# Nanobody substitutions against a Chryseobacterium protein

The target was the T9SS type A sorting domain-containing protein from Chryseobacterium.

Target sequence: MKSGQKLNIAIKNAKRNLKAEIYDMTGQLLTAARGSVEEINKKVNDRMQNLKTGIYIISIYDEDTSLYQSKIIKE

Starting nanobody (the binder, numbered sequentially): QVQLQESGGGLVQAGGSLRLSCAASGTSLILDASGWYRQAPGKERELVAGIIDDDDTYYADSVKSRFTISRDNAKNTVYLQMNSLKPEDTAVYYCAAANFGYGRTNYWGQGTQVTVSS

In silico complex, binder last:
């Protein structure tokens, strides 16, 4: 993922109150956000644009159920 | 318990090459992401190269075209081929790896010194 690029997170049958988490490779939680798929896309992309070069993990949950996980190289 | 062990560091003349290895032991887990970080005295640790799922690679601008990361999943080993070494590449190099499933885990090696003399 290069500067200025955006992620397109797609989750079928998603509820309106999802939880998104972004971790770095050391296991540190960098952000947590709640919302619909549209709100999560905006919040996650806004946060990713400000991160340093690195490897990051994005996880999205409905309550305790993992719906989405991606491993991203930010360049 | 998973352990990462780096090897291949040492002293080399500028323009030379080294190949670092990072072997994972203590589990049969497949590593989802692996990377090499380095830290020079008085500087922050920086990501030098990373690999996700054997085909998504990253290189810091300072090492592009000179360093190559690769992975041998059968051996749970990650390699960093370092060519055309420069004095500014001098640092302790750390291997890091992670699995991103249920119970997310991450691991760090102890580090291996690379010293490039001019």
């Amino acid at each position: 993922m290069k500067s200025g690029q955006k992620l397109n997170i797609a989750i079928k049958n998603a509820k309106r109150n999802l939880k998104a988490e972004i971790y770095d490779m050391t296991g540190q939680l960098l952000t947590a956000a709640r919302g619909s798929v549209e709100e999560i896309n905006k919040k996650v992309n806004d946060r990713m644009q400000n991160l340093k070069t690195g490897i990051y993990i994005i996880s999205i949950y409905d309550e305790d159920t993992s719906l989405y996980q991606s491993k991203i190289i930010k360049e | 318990q998973v352990q990462l062990q780096e090897s291949g560091g040492g002293l080399v003349q500028a323009g030379g090459s080294l190949r670092l290895s990072c072997a994972a032991s203590g589990t049969s887990l497949i590593l989802d992401a692996s990377g090499w970080y380095r830290q020079a005295p008085g500087k922050e640790r920086e990501l030098v190269a990373g690999i996700i799922d054997d085909d998504d690679t990253y290189y810091a601008d300072s090492v592009k075209s000179r360093f190559t990361i690769s992975r041998d999943n059968a051996k749970n080993t990650v390699y960093l081929q370092m060519n055309s070494l420069k004095p500014e590449d001098t640092a302790v190099y750390y291997c890091a790896a992670a699995n991103f499933g249920y119970g997310r885990t991450n691991y760090w090696g102890q580090g291996t010194q690379v010293t490039v003399s001019s």

All structures and binding effects were predicted by computation, and none was measured experimentally.

## Round 1

Binder Gly50 (CDR2) was changed to Ile and Phe100 (CDR3) to Asp, in a starting design with no reliable pose. The pair was predicted to weaken binding and was dropped. The pose remained uncertain, leaving no contacts to explain the result.

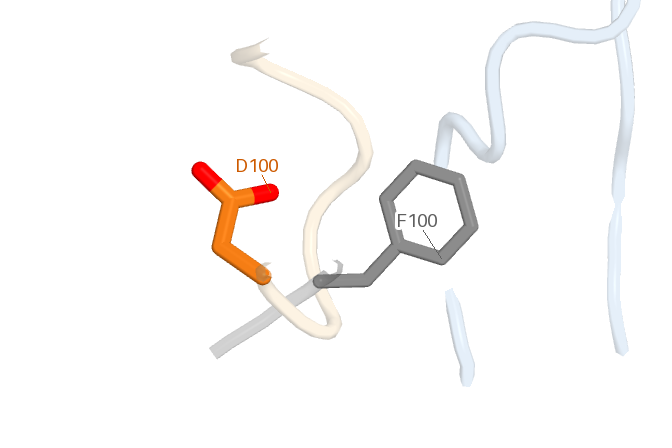
Phe100 to Asp, with the old binder overlaid on the new pose; close-ups show old side chains gray, new ones orange and target residues blue, though none is near enough here. Dashes in these pictures mark polar contacts in a single prediction; the text goes by what most predictions agree on, which may be fewer bonds.

## Round 2

In binder CDR3, Ala98 became Val and Gly101 became Thr, neither having had assignable contacts. A predicted gain made this variant the parent. Val98 packed against target Met25 and Ile57, while Thr101 made no consistent contact. Added nonpolar packing may have helped, but the substitutions were not separated.

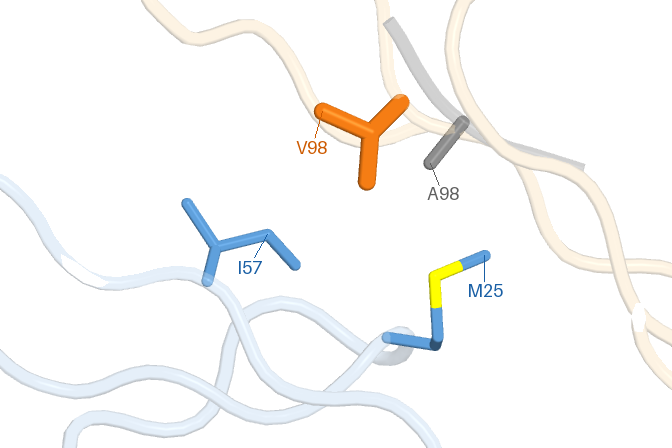
Ala98 to Val, with target Met25 and Ile57.

## Round 3

Binder Ala33 (CDR1), which lay against target Met25 and Lys71, was changed to Ile. This was computed to be favorable and was retained. Ile33 additionally reached target Ile55 and Ile57, probably filling the hydrophobic surface better. Binder Tyr58 gained packing on target Ile55 and a hydrogen bond to the Thr53 backbone, while binder Asp32 stopped packing on Lys71.

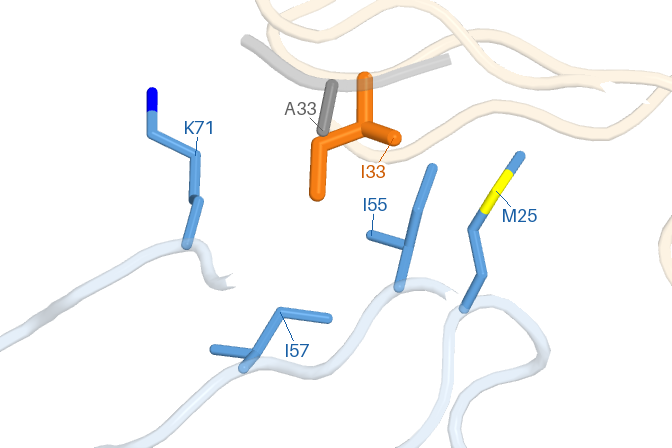
Ala33 to Ile, with target Met25, Ile55, Ile57 and Lys71.

## Round 4

Binder Phe100, resting on target Ile57, Gln69 and Lys71, became Leu. The substitution was predicted to strengthen binding and was carried forward. Leu100 kept the same partners, and binder Tyr58 lost its hydrogen bond to the target backbone. The contacts did not explain the gain, although a smaller, flexible side chain may have fitted more easily.

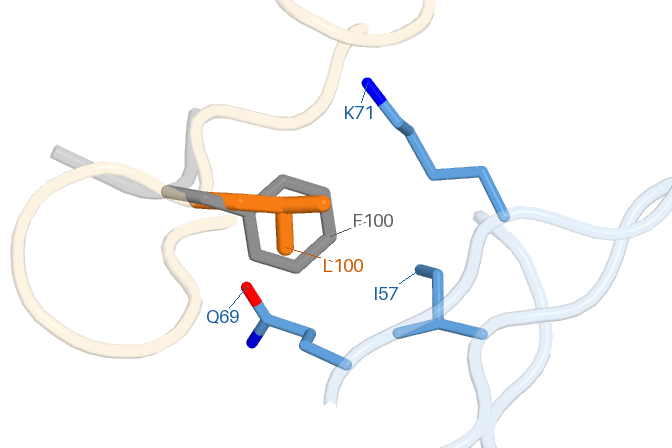
Phe100 to Leu, with target Ile57, Gln69 and Lys71.

## Round 5

Binder Ile51 (CDR2), grazing target Ile55, became Met, and Ala97 (CDR3), grazing target Met25, became Ile. A large predicted loss left the parent in place. No reliable pose remained. Either substitution might have disturbed the nanobody's own packing.

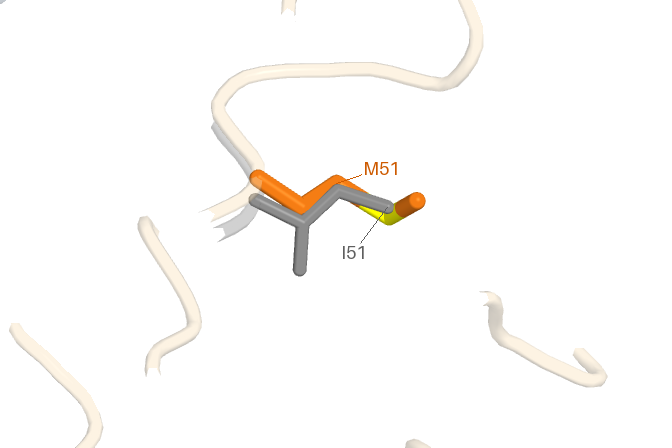
Ile51 to Met, with no target residue near enough to draw.

## Round 6

Binder Ile51 was changed to Leu and Gly103 (CDR3) to Leu; they had lightly touched target Ile55 and Gln69, respectively. The pair was computed to be unfavorable and was discarded. Leu51 still grazed Ile55, and Leu103 had no stable contact. Losing glycine's flexibility may have mattered, but neither effect was isolated.

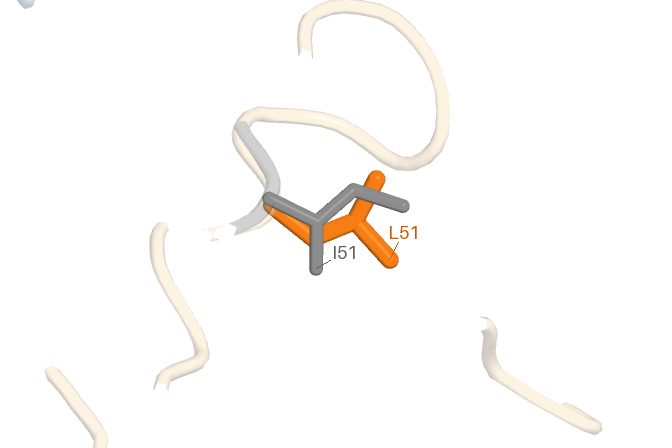
Ile51 to Leu, with no target residue in drawing range.

## Round 7

Binder Asn106 (CDR3), which hydrogen-bonded to the target Met25 backbone and packed on Thr26, became Thr. Predicted binding was essentially unchanged, and the parent was kept. Thr106 preserved both interactions, suggesting that either small polar residue suited this target loop.

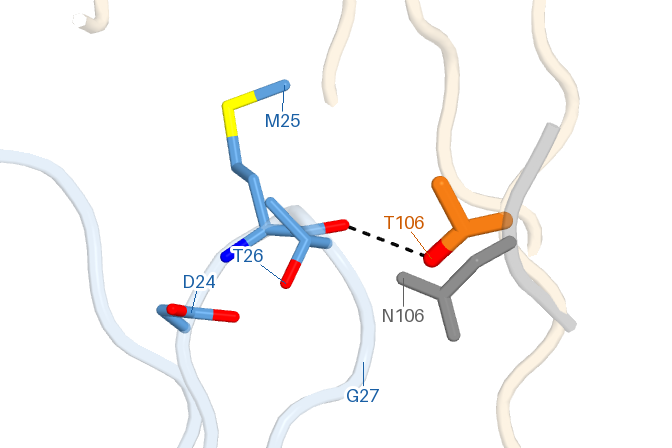
Asn106 to Thr, with target Asp24 through Gly27.

## Round 8

Binder Arg104 (CDR3), lying against target Tyr23, became Met, and Asn106, bonded to the target Met25 backbone, became Tyr. The computed effect was neutral, so neither was adopted. Met104 stayed on Tyr23. Tyr106 lacked the hydrogen bond but packed along target Met25, Thr26 and Gly27, so gains and losses may have canceled.

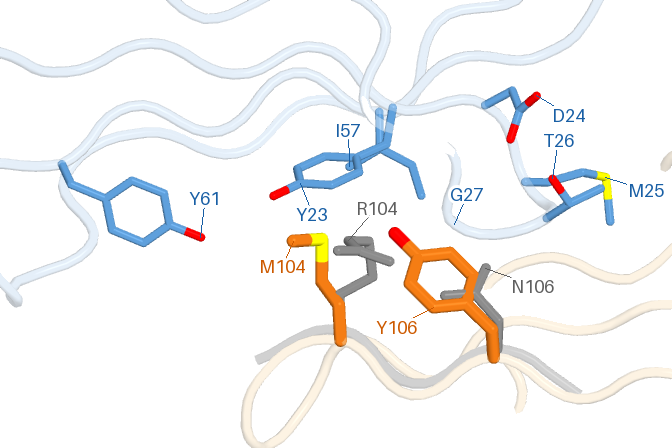
Arg104 to Met and Asn106 to Tyr, with target residues including Tyr23, Met25, Thr26 and Gly27.

## Round 9

Binder Asp56 (CDR2), in marginal contact with target Ile73, was replaced by Gln. No appreciable change in binding was predicted, and the parent stood. Gln56 was equally peripheral, implying that the charge mattered little.

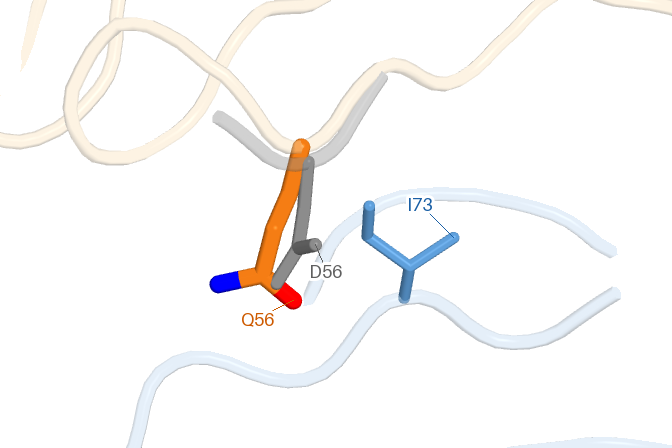
Asp56 to Gln, with target Ile73.

## Round 10

Binder Arg104, on target Tyr23, became Ile, and Asn106, at target Met25 and Thr26, became Thr. Together they were predicted to strengthen binding, giving a new parent. Ile104 packed on both Tyr23 and Ile57 of the target, and Thr106 kept the backbone hydrogen bond, although binder Asp32 lost a salt bridge to target Lys71. Because Thr106 alone had been neutral, the gain probably came from Ile104 extending the hydrophobic contact.

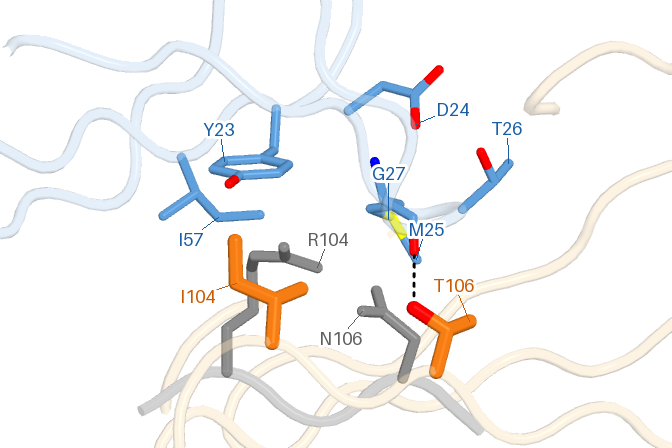
Arg104 to Ile and Asn106 to Thr, with target residues including Tyr23, Met25, Thr26 and Ile57.

## Round 11

Binder Tyr58 (CDR2) was changed to Ala. The tyrosine had hydrogen-bonded to target Thr53 and covered Thr53, Gly54, Ile55 and Ile73. Binding was predicted to weaken sharply, and the variant was rejected. Ala58 reached only Gly54, and binder Leu47 lost contact with target Met25 and Ile55. New packing of binder Asp56 on Ile73 apparently could not replace the ring.

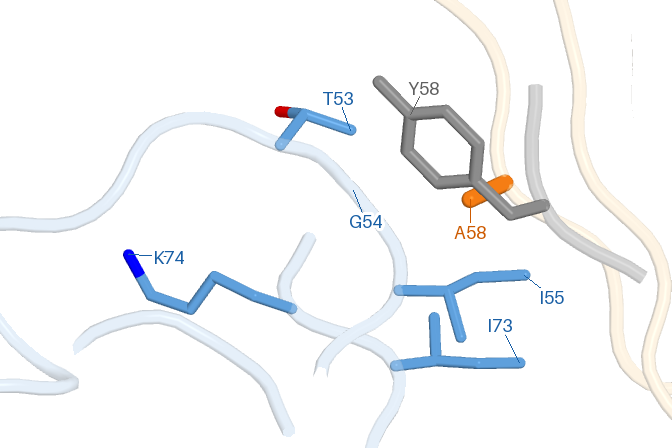
Tyr58 to Ala, with target Thr53, Gly54, Ile55, Ile73 and Lys74.

## Round 12

Binder Asp53 (CDR2), salt-bridged to target Lys71, became Asn, and Tyr58, spanning target Thr53 to Ile55 and Ile73, became Ile. The result was a predicted loss, and the parent remained. Asn53 only brushed Lys71. Ile58 packed on target Thr53, Ile55, Ile73 and Glu75 without a hydrogen bond, and binder Leu47 lost its packing. Removing either the charge or the ring could have been responsible.

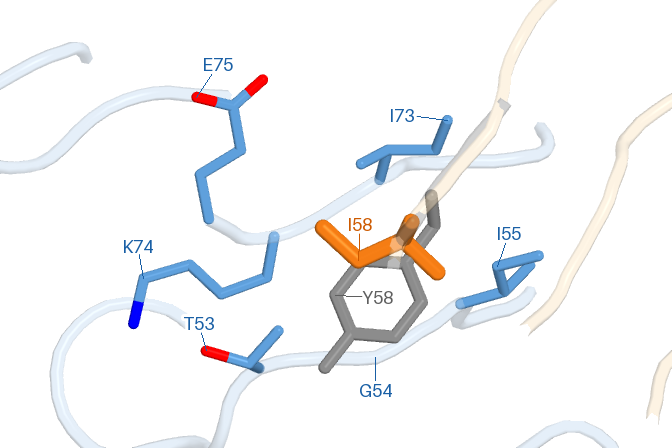
Tyr58 to Ile, with target Thr53 through Ile55 and Ile73 through Glu75.

## Round 13

Binder Ala96 (CDR3), which just reached target Met25, was replaced by Tyr. This was computed to be strongly unfavorable and was not kept. Tyr96 did pack on Met25, so the contacts did not account for the loss; the bulky ring may have crowded its surroundings.

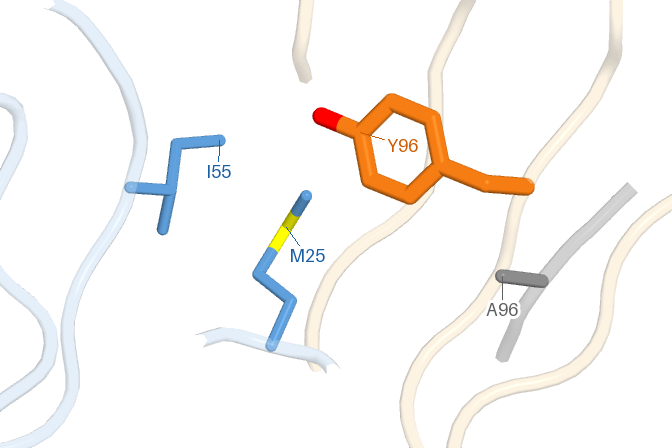
Ala96 to Tyr, with target Met25 and Ile55.

## Round 14

Binder Tyr102 (CDR3), which had no persistent target contact, became Arg. Predicted binding stayed about level, and the parent was retained. Arg102 was similarly unengaged, consistent with a position outside the interface.

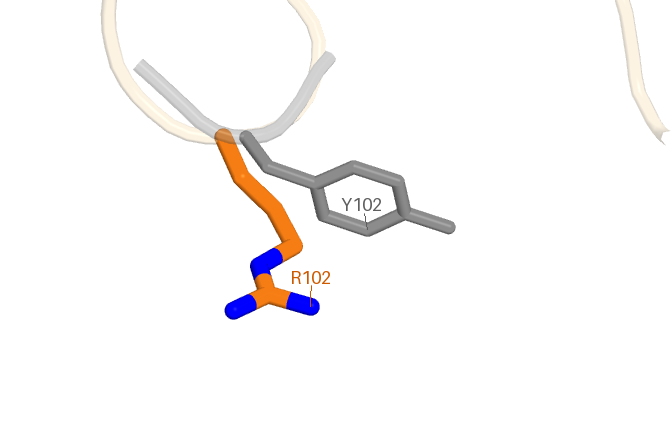
Tyr102 to Arg, with no target residue close enough to show.

## Round 15

Binder Tyr58, whose ring lay on target Thr53, Gly54, Ile55 and Ile73, was changed to Ser. The substitution was predicted to weaken binding and was dropped. Ser58 packed only on Ile55, and binder Leu47 again left target Met25 and Ile55. A hydroxyl on a short side chain apparently could not stand in for the ring.

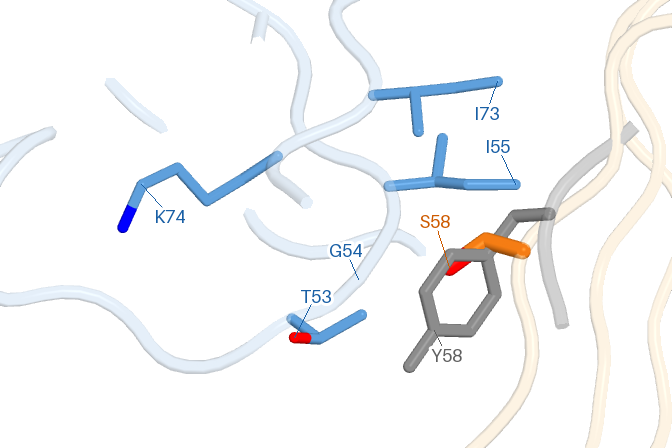
Tyr58 to Ser, with target Thr53, Gly54, Ile55, Ile73 and Lys74.

## Round 16

Binder Ser34 (CDR1), at the fringe of target Met25, became Asp. A predicted loss followed, leaving the parent unchanged. The pose shifted: Asp34 packed on target Ile55 and formed a salt bridge to Lys71, and binder Glu44 paired with target Lys52. However, binder Ile33 lost target Met25, Ile55 and Ile57, suggesting that this hydrophobic packing was worth more than the new charge pairs.

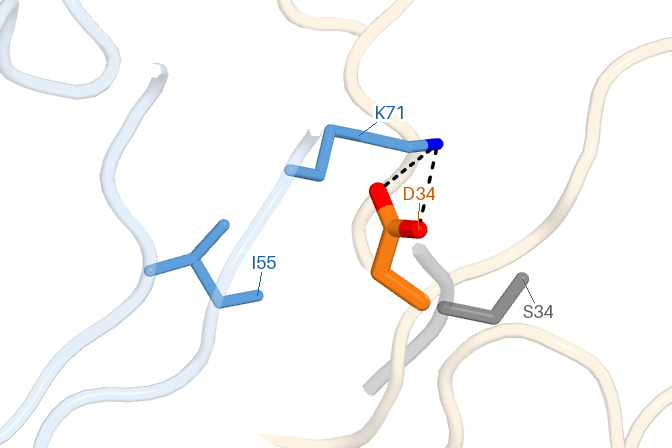
Ser34 to Asp, with target Ile55 and Lys71 and the old binder overlaid on the new pose.

## Round 17

Binder Thr106, hydrogen-bonded to the target Met25 backbone and touching Thr26, became Tyr. The change was computed to be unfavorable and was discarded. Tyr106 packed along target Met25 to Gly27 without the hydrogen bond, and binder Leu47 lost Met25, although Asp32 and Val98 regained contacts. The missing bond may have contributed, but Tyr106 had been tolerated alongside Met104, so its cost appeared to depend on context.

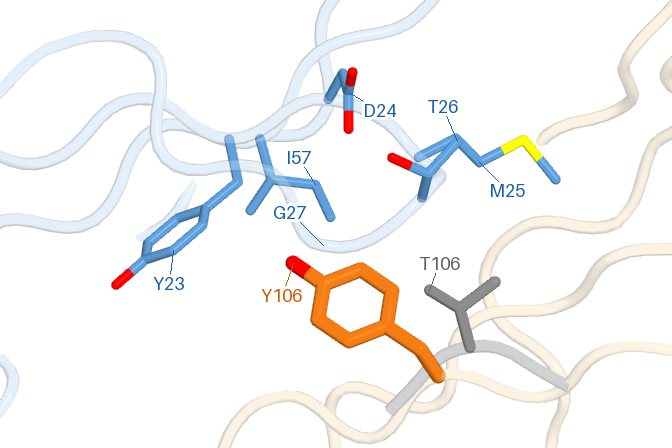
Thr106 to Tyr, with target residues including Met25, Thr26 and Gly27.

## Round 18

Binder Asp56, skimming target Ile73, became Gly, and Tyr102, without steady contact, became Arg. The pair had little predicted effect and was not adopted. Both positions stayed peripheral, matching their earlier tolerance.

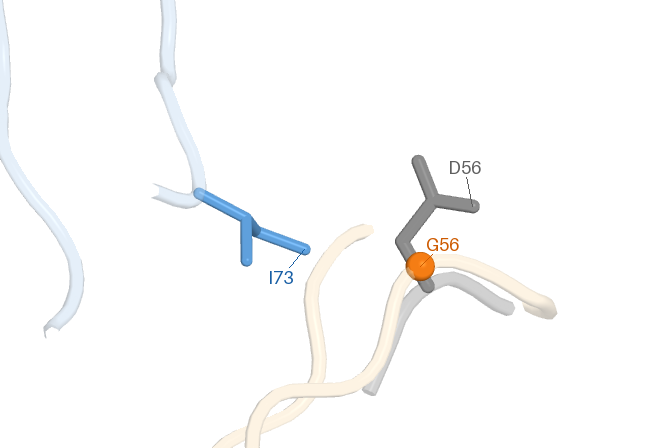
Asp56 to Gly, with target Ile73.

## Round 19

Binder Tyr58, bonded to target Thr53 and also covering Gly54, Ile55 and Ile73, became Trp. Computed binding was comparable, and the parent was kept. Trp58 preserved its packing partners without the hydrogen bond, while binder Leu47 lost target Gly54. Broad aromatic coverage therefore seemed more important than the hydroxyl.

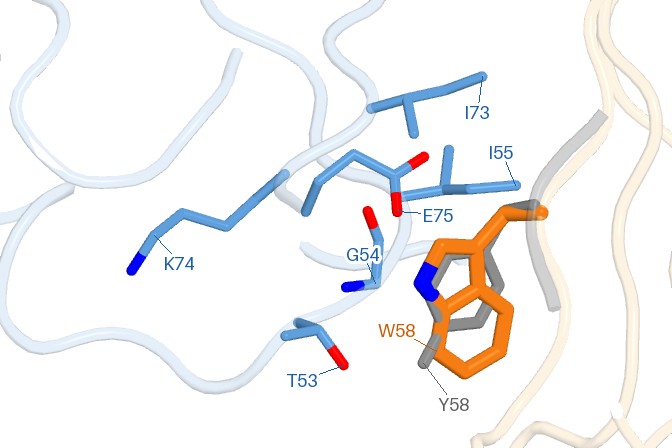
Tyr58 to Trp, with target Thr53 through Ile55 and Ile73 through Glu75.

## Final design and target preferences

The best design came from round 10 and carried Ile33, Val98, Leu100, Thr101, Ile104 and Thr106. It was predicted to bind far better than the start, with moderate confidence in the modelled interface.

Final nanobody: QVQLQESGGGLVQAGGSLRLSCAASGTSLILDISGWYRQAPGKERELVAGIIDDDDTYYADSVKSRFTISRDNAKNTVYLQMNSLKPEDTAVYYCAAVNLTYGITTYWGQGTQVTVSS

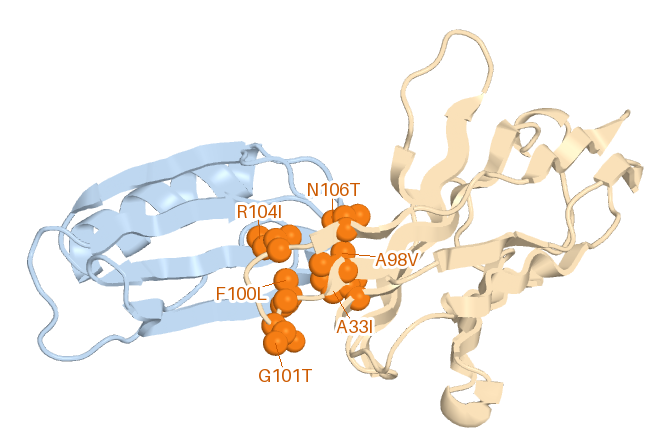
The final complex, with the target pale blue, the binder pale orange and side chains differing from the start as orange spheres.

The predictions favored aliphatic side chains over the target's hydrophobic surface, formed by loop residue Met25 and strand residues Tyr23, Ile55, Ile57 and Ile73. Binder Ile33, Val98, Leu100 and Ile104 served this role, alongside Ile52 and framework Tyr37, Leu47 and Trp108, which were never varied. Binder position 58 favored a large aromatic residue over target Thr53 to Ile55 and Ile73, and position 106 suited a small polar residue bonding to the target Met25 backbone. Binder Asp53 paired with target Lys71, although its contribution was not isolated.

Binder positions 56 and 102 tolerated the replacements tried. The predictions argued against a small residue at 58, a bulky ring at 96, the paired changes involving Ile51, and an acidic residue at 34 that traded hydrophobic packing for salt bridges.